# A minibinder against a plant short-chain dehydrogenase/reductase

The starting design was a 63-residue minibinder with three strands, one helix and an aspartate-rich tail, set against a short-chain dehydrogenase/reductase from a flowering plant.

Target: MGRKGKKRAKERRIQRLQEISELRKIPYPPLQRWWSSETVAVVTGANRGIGYEIARQLAGHGLCVILASRDADRGREAADGLREQGLNVDSHQLDVLDAASVESFVKWVVLKYGGLDILVNSAGVNFNVGSNNSVEFAEKVIATNYNGTKQMIETMIPIMKPSASGARILNVSSRLGRVNGRRNRVGDTNLREQLLRDDCLSEELIDGMVAKFIEQVKQGSWASKGWPQTFTDYSLSKLAVNAYTRLMVRRLSSRPEGQKIYINCYCPGWVKTAMTAWEGNISAEEGADTGVWVILLPSQPAITGRFFAERREISF

Starting design: LIEWEFDLKTKQGREAFKELLKRIERALKTEYGDLLEYLIERDGDIAIVYINIDDSGDDDDDD

In silico complex, binder last:
């Protein structure tokens, strides 16, 4: 994108941020508030960043929030800080890549809370356990973002509480995971078509896609195989999360009334930092806004299987 | 937004950090190069890397 295209992109971004700022001022209508102080939300990766801010904003709406994080001490410190502000926040260790950690977390949630109403998958990649080469790096990105999210969804669904308003799953994803992103997409037109068609989409398709990529990374051949051009492993991991979100709608559709689960994903956009030069960058508070808004949507009409950014539905 | 954490106290963390820097250099050579910003923060032995890529323009793909 040239200088004129970059200037126009900045102007559109500023306008969108202003629009979002105005939307955030609109209070939730009391008759549409389906949640209460007994509504339990689990937020993974919540000790800092977007996950922390989602946890903070949900607690600010009066929900009971479980701040889950890989580092128990950092998670406890974050939760303590929120409790000092009068927010109802608990904490517990959770590493989405560690089956024993996940099992212990599930047992604890059942014992202490009887289950959960909301699951927010926001865990980020942690490279504390080695990534000595590009293969291990790619494997870690895919494992954390896709396999970790999938495992959390599958493990937590059995303990999601029945509710007339429906339980909610939110996956923190990215525009880089769009099937038909203009500048960053899978080049294989047949694969893109299969990913978008509900009658072609399957767990086997998604798993096969990520497995094929990892095999090609191991072989050193991936760069010529038509994968997304920028941050390929990350982009593909989020494409898989987006596709799995849509797949799960079909699997969850047979649940009886009173046991519905609505599942969506969103892109937080930019995160404003003191050092970014980009005009109109989004703060962590603003980056969490759309996710919180999606979680809190009324049950009628049912919103599920959708992708959001900047309080708008966007295409996969 | 990509937000990744690296423990530079370990060999594995340092090698992963070097690998990320290579990915950033590669991304800067793509069509996203002009839309990419990154920031590296240190908290003791922990490096936290933030990568912003503005893909919001792709929402208008109705052209």
């Amino acid at each position: 994108m040239g200088r004129k295209g970059k200037k126009r992109a900045k102007e559109r971004r500023i306008q969108r941020l202003q629009e979002i700022s105005e939307l955030r001022k609109i209070p939730y209508p009391p008759l549409q508030r389906w949640w209460s102080s007994e509504t339990v939300a689990v937020v993974t990766g919540a000790n800092r960043g977007i996950g922390y801010e989602i946890a903070r904003q949900l607690a600010g709406h009066g929900l009971c929030v479980i701040l889950a994080s890989r580092d128990a001490d950092r998670g406890r410190e974050a939760a303590d800080g929120l409790r000092e502000q009068g927010l109802n926040v608990d904490s517990h260790q959770l590493d989405v890549l560690d089956a024993a950690s996940v099992e212990s977390f599930v047992k604890w949630v059942v014992l202490k809370y009887g289950g959960l109403d909301i699951l927010v998958n926001s865990a980020g990649v942690n490279f504390n356990v080695g990534s000595n080469n590009s293969v291990e790096f790619a494997e870690k990105v895919i494992a954390t973002n896709y396999n970790g999210t999938k495992q959390m969804i599958e493990t937590m669904i059995p303990i999601m509480k029945p509710s007339a308003s429906g339980a909610r799953i939110l996956n923190v994803s990215s525009r880089l995971g769009r099937v038909n992103g203009r500048r960053n997409r899978v080049g294989d037109t047949n694969l893109r078509e299969q990913l978008l068609r509900d009658d072609c989409l399957s767990e086997e398709l998604i798993d096969g896609m990520v497995a094929k990529f990892i095999e090609q990374v191991k072989q050193g051949s991936w760069a010529s195989k038509g994968w997304p051009q920028t941050f390929t492993d990350y982009s593909l991991s989020k494409l898989a999360v987006n596709a799995y979100t849509r797949l799960m709608v079909r699997r969850l559709s047979s649940r009886p009334e009173g046991q519905k689960i609505y599942i969506n994903c969103y892109c937080p956009g930019w995160v404003k930092t003191a050092m970014t030069a980009w005009e109109g960058n989004i703060s962590a508070e603003e980056g969490a806004d759309t996710g919180v808004w999606v979680i809190l949507l009324p049950s009628q009409p049912a919103i599920t299987g959708r992708f959001f950014a900047e309080r708008r539905e966007i295409s996969f | 937004l990509i937000e990744w954490e690296f423990d530079l106290k370990t060999k594995q963390g340092r090698e992963a950090f070097k690998e990320l820097l290579k990915r950033i250099e590669r991304a800067l050579k793509t069509e996203y190069g002009d839309l990419l910003e990154y920031l590296i923060e240190r908290d003791g032995d922990i490096a936290i890397v933030y990568i912003n890529i503005d893909d919001s323009g792709d929402d208008d793909d109705d052209d």

The binder's first strand paired with the backbone of target Phe127, and its helix lay across target Phe137 and Phe231. The other strands reached target Trp270 and Met275, while the tail ran among target arginines. All structures and outcomes here are computed predictions, untested by experiment.

## E5L and D54I

With E5L in the first strand and D54I at the start of the tail, the variant scored far below the starting design. Binder Glu5 had formed salt bridges with target Arg48 and Arg74, and binder Asp54 had paired with target Arg13 beside Trp270. Hydrophobic replacements cannot form such bridges, and the binder could no longer be placed reliably. Neither change was kept.

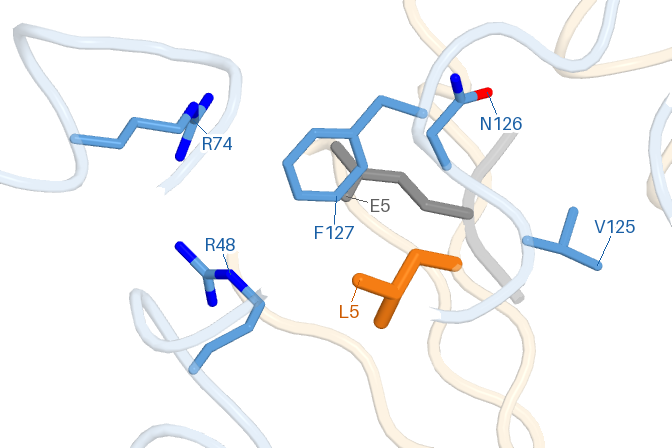
E5L near target Arg48, Arg74 and Phe127, with the old side chain gray, the new one orange and target residues blue. These views use one predicted model apiece and draw its polar contacts as dashes; the text counts only contacts that most of the models share.

## I2M and D61E

Predicted affinity was higher with I2M in the first strand and D61E in the tail, making this the best design so far. Binder Met2 lay against target Phe231 and Tyr234, as isoleucine had. Binder Asp61 had only grazed target Arg182, and glutamate found no lasting partner. Elsewhere, binder Asp43 gained a salt bridge to target Arg74, though some backbone hydrogen bonds disappeared. Flexible methionine may fit the aromatic rings better, but its effect was not isolated.

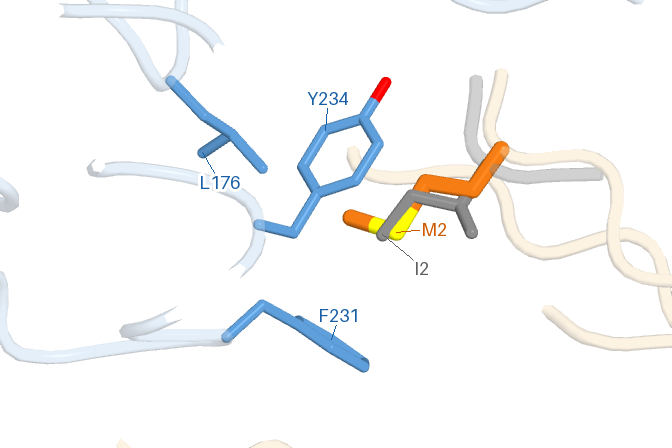
I2M beside target Leu176, Phe231 and Tyr234.

## E3V and D54W

Combining E3V in the first strand with D54W in the tail gave far lower predicted affinity than the best design so far. Valine removed binder Glu3's charge pairing with target Arg48, and tryptophan removed binder Asp54's with target Arg13. No dependable arrangement of the complex emerged, and both changes were dropped.

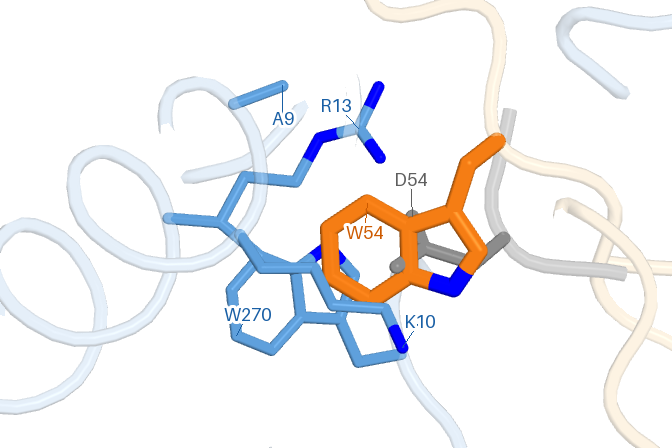
D54W among target Ala9, Lys10, Arg13 and Trp270.

## D54S

On its own, D54S scored far below the best design so far and was discarded. The binder's placement was again uncertain. Serine is small and polar, so excess bulk was an unlikely cause. Like isoleucine and tryptophan, however, it lacks a negative charge, which suggested that the salt bridge to target Arg13 mattered in all three variants.

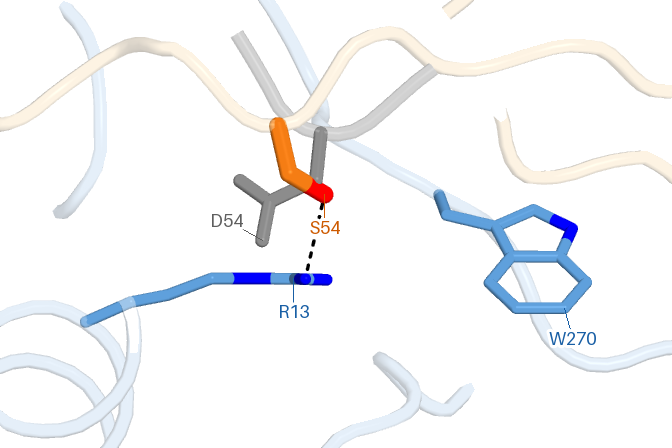
D54S next to target Arg13 and Trp270.

## L39K and E41V

The second-strand pair L39K and E41V scored above the best design so far and was carried forward. Binder Leu39 had touched target Ala274 and Met275; lysine, whose long hydrocarbon stem can also pack, retained Met275. Binder position 41 stayed peripheral, brushing target Trp278 and Ile282 instead of Ala274. New packing appeared elsewhere, including binder Tyr50 against target Ile282, so the benefit may have been indirect.

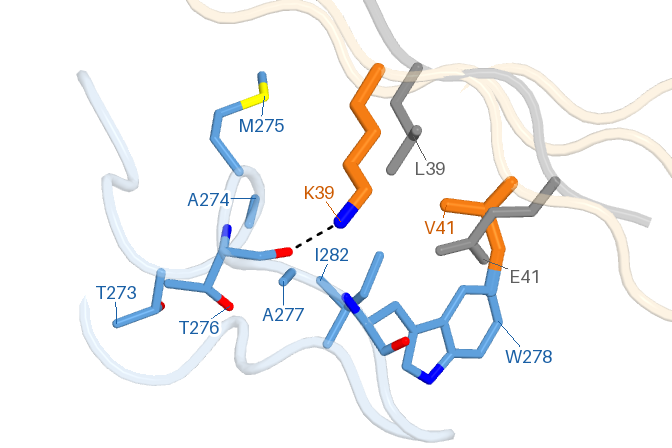
L39K and E41V near target Ala274, Met275, Trp278 and Ile282.

## R23L and K39Q

Predicted affinity was far lower when R23L in the helix accompanied K39Q in the second strand, and neither was retained. Binder Leu23 preserved arginine's packing against target Phe137 and Phe231 but lost the salt bridge to target Asp233. At binder position 39, contact moved from target Met275 to Trp278. Leaving Asp233 without its polar partner may have been costly, although either change could have caused the drop.

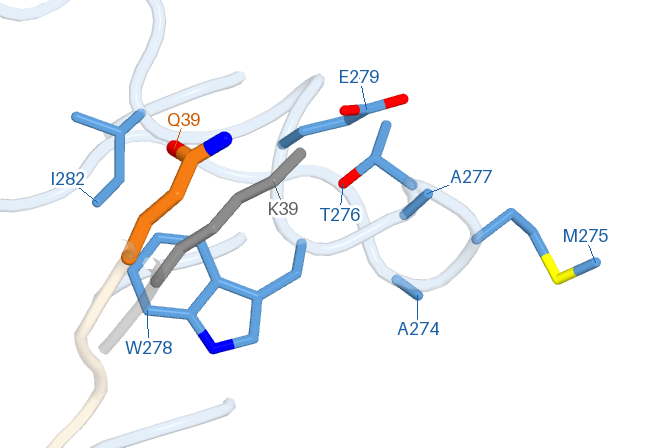
K39Q alongside target Met275 and Trp278.

## I46L and N52P

A variant with I46L and N52P, both in the third strand, scored far below the best design so far and was set aside. Binder Ile46 had scarcely reached target Asn128, whereas binder Asn52 had rested on target Trp270 and Met275 and hydrogen-bonded to the backbone of Val271. Proline cannot donate that bond and tends to disrupt strands. It was the likelier cause, but the modelled complex was too uncertain to show new contacts.

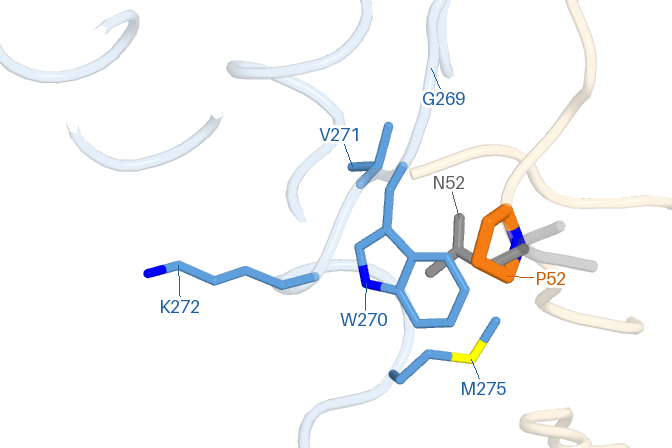
N52P near target Trp270, Val271 and Met275, with the variant overlaid on the earlier design's pose.

## R23Q

The single helix change R23Q gave higher predicted affinity and joined the best design so far. Binder Gln23 exchanged the salt bridge with target Asp233 for a hydrogen bond, staying against target Phe231 while leaving Phe137. Binder Leu20 also reached Phe231, and binder Asp7 gained a backbone hydrogen bond with target Phe127. A positive charge was evidently unnecessary here; a shorter polar side chain may satisfy Asp233 while letting its neighbours settle.

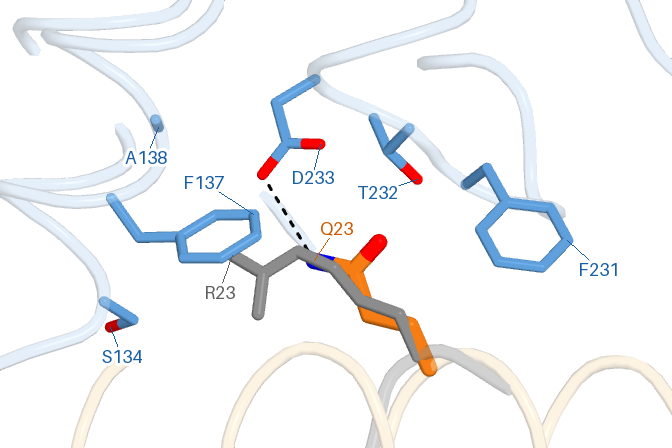
R23Q with target Phe137, Phe231 and Asp233.

## E37V and N52V

Introducing E37V and N52V into the second and third strands left predicted affinity far lower, so both were dropped. Binder position 37 shifted from target Trp270 and Met275 to Trp278. Binder Val52 touched both tryptophans but lost the hydrogen bond to the backbone of target Val271. Together with the proline variant, this hinted that packing could not replace asparagine's bond, though position 52 was never changed alone.

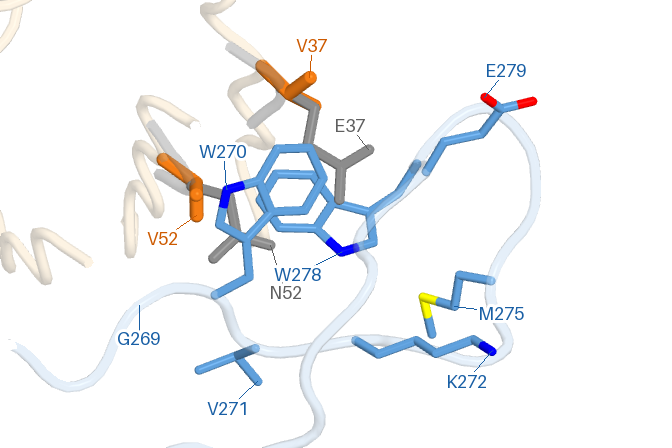
N52V and E37V around target Trp270, Val271, Met275 and Trp278.

## W4A and E31Q

W4A in the first strand, with E31Q in the loop after the helix, scored below the best design so far and was not kept. Binder Trp4 had filled a hydrophobic patch of target Val125, Phe127, Phe137, Val141 and Tyr234, which alanine hardly reached. Binder Gln31 stayed against target Arg183 but lost glutamate's hydrogen bond to the backbone of target Met1. The vacated patch seemed the more probable cause.

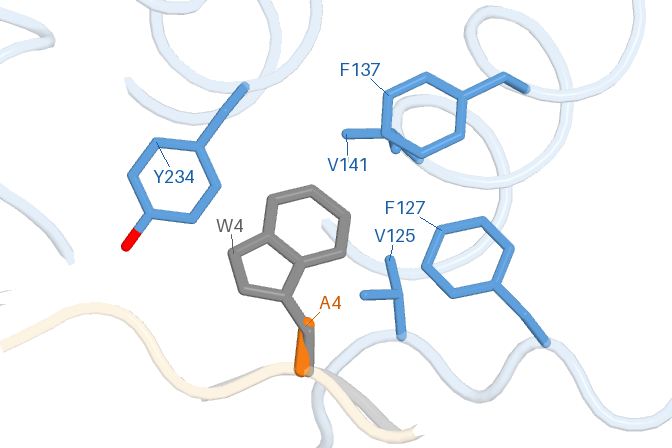
W4A facing target Val125, Phe127, Phe137, Val141 and Tyr234.

## Q12E

Predicted affinity was essentially unchanged by Q12E, early in the helix. Binder Gln12 had lain along target Gly130, Ser131 and Asn132, while glutamate only skimmed that loop. These contacts apparently contributed little, and glutamine stayed.

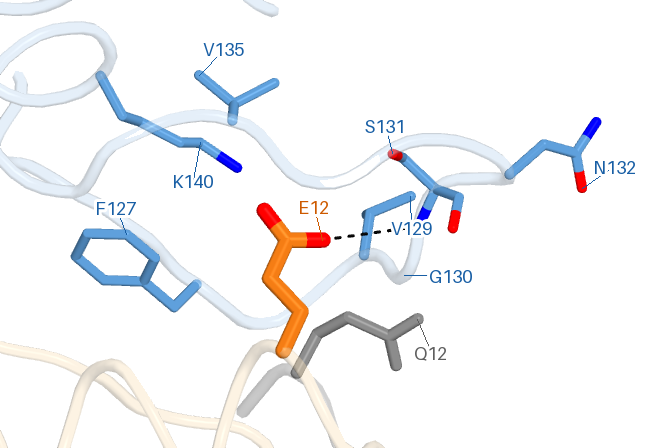
Q12E by the target loop containing Gly130, Ser131 and Asn132.

## A16I and E19D

Together, the helix changes A16I and E19D scored below the best design so far and were discarded. Binder Ile16 met the same target rings as alanine, Phe127 and Phe137, while shortening binder Glu19 to aspartate nearly removed its contact with Phe137. Binder Asp7 also lost a backbone hydrogen bond to target Asn128. Crowding at position 16 or reduced reach at 19 could explain the result.

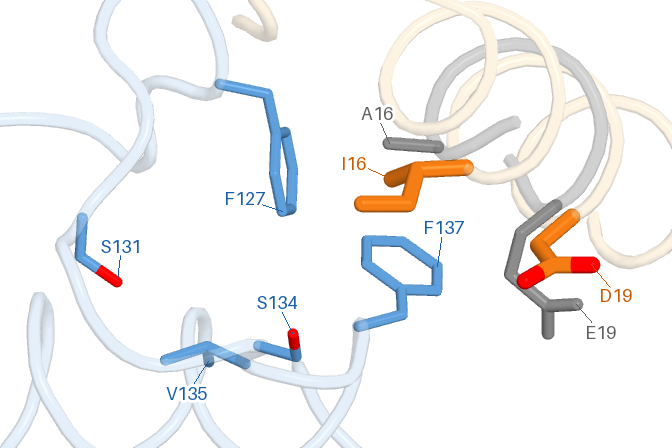
A16I and E19D opposite target Phe127, Ser134 and Phe137.

## M2Y and D55Y

The variant carrying M2Y in the first strand and D55Y in the tail had far lower predicted affinity and went no further. Binder Tyr2 kept target Tyr234, traded Phe231 for Leu176 and hydrogen-bonded to Ser174. Binder Tyr55 spread over target Arg175, Leu176, Arg183 and Asn184 but gave up aspartate's salt bridges to Arg178 and Arg183. Charge may suit this basic loop better than aromatic bulk, though the tyrosines' effects were not separated.

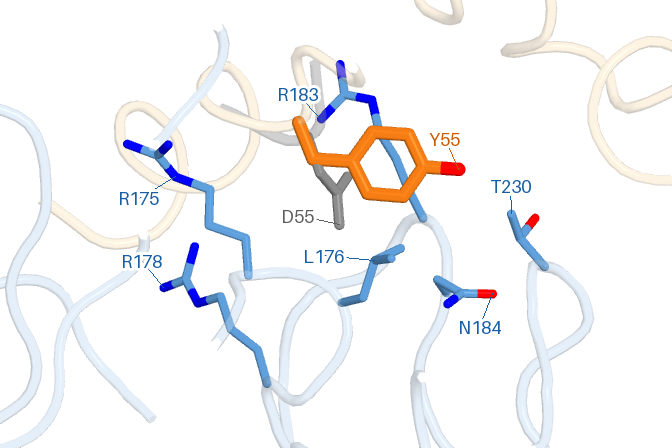
D55Y amid target Arg175, Leu176, Arg178, Arg183 and Asn184.

## F6Y and I48H

Pairing F6Y in the first strand with I48H in the third put the variant far below the best design so far, and neither was adopted. Binder Phe6 had rested on target Phe127, but tyrosine met Asn128 instead. Binder His48 lost isoleucine's contact with target Arg48. Both changes added polarity at packing positions, and either may have unsettled the strands.

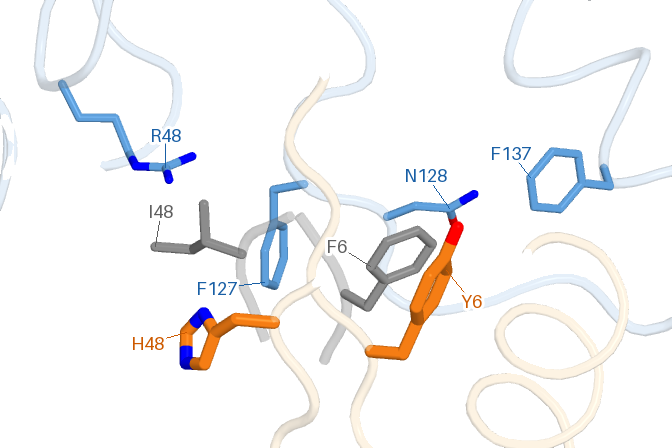
F6Y and I48H near target Arg48, Phe127 and Asn128.

## The final design

The overall best was the R23Q variant, which also carried I2M, L39K, E41V and D61E. It scored far above the starting design, with a confidently predicted interface.

Final design: LMEWEFDLKTKQGREAFKELLKQIERALKTEYGDLLEYKIVRDGDIAIVYINIDDSGDDDEDD

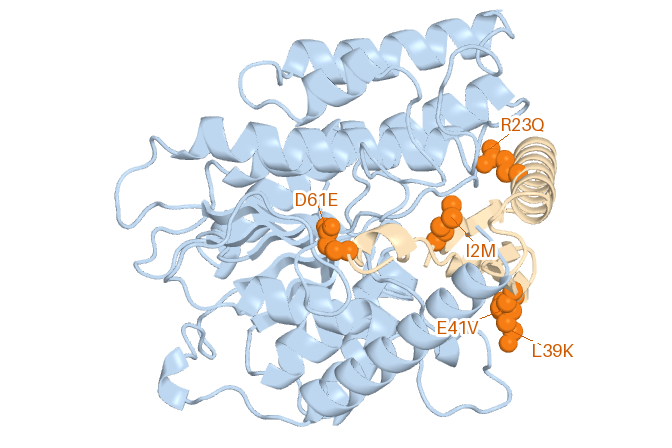
The final complex, with the target pale blue, the binder pale orange and side chains that differ from the start as orange spheres.

## What this target wants from a binder

The predictions favored acidic binder residues facing the target's arginines. The clearest case was binder Asp54 against target Arg13; paired changes also supported binder Glu5 near target Arg48 and binder Asp55 near target Arg178 and Arg183.

They also favored hydrophobic binder residues Met2, Trp4 and Phe6 over the target's aromatic surface of Phe127, Phe137, Phe231 and Tyr234. Amides suited two polar sites, with binder Gln23 bonding to target Asp233 and binder Asn52 to the backbone of target Val271. Binder Lys39 and Val41 were favored as a pair, while position 12 tolerated glutamate.

Above all, the predictions argued against removing the charge at binder position 54. With less certainty, because the changes came in pairs, they disfavored replacing binder Glu3, Glu5, Asn52 or Asp55 with hydrophobic or aromatic residues, putting leucine at 23, shrinking Trp4, or adding polarity at 6 and 48.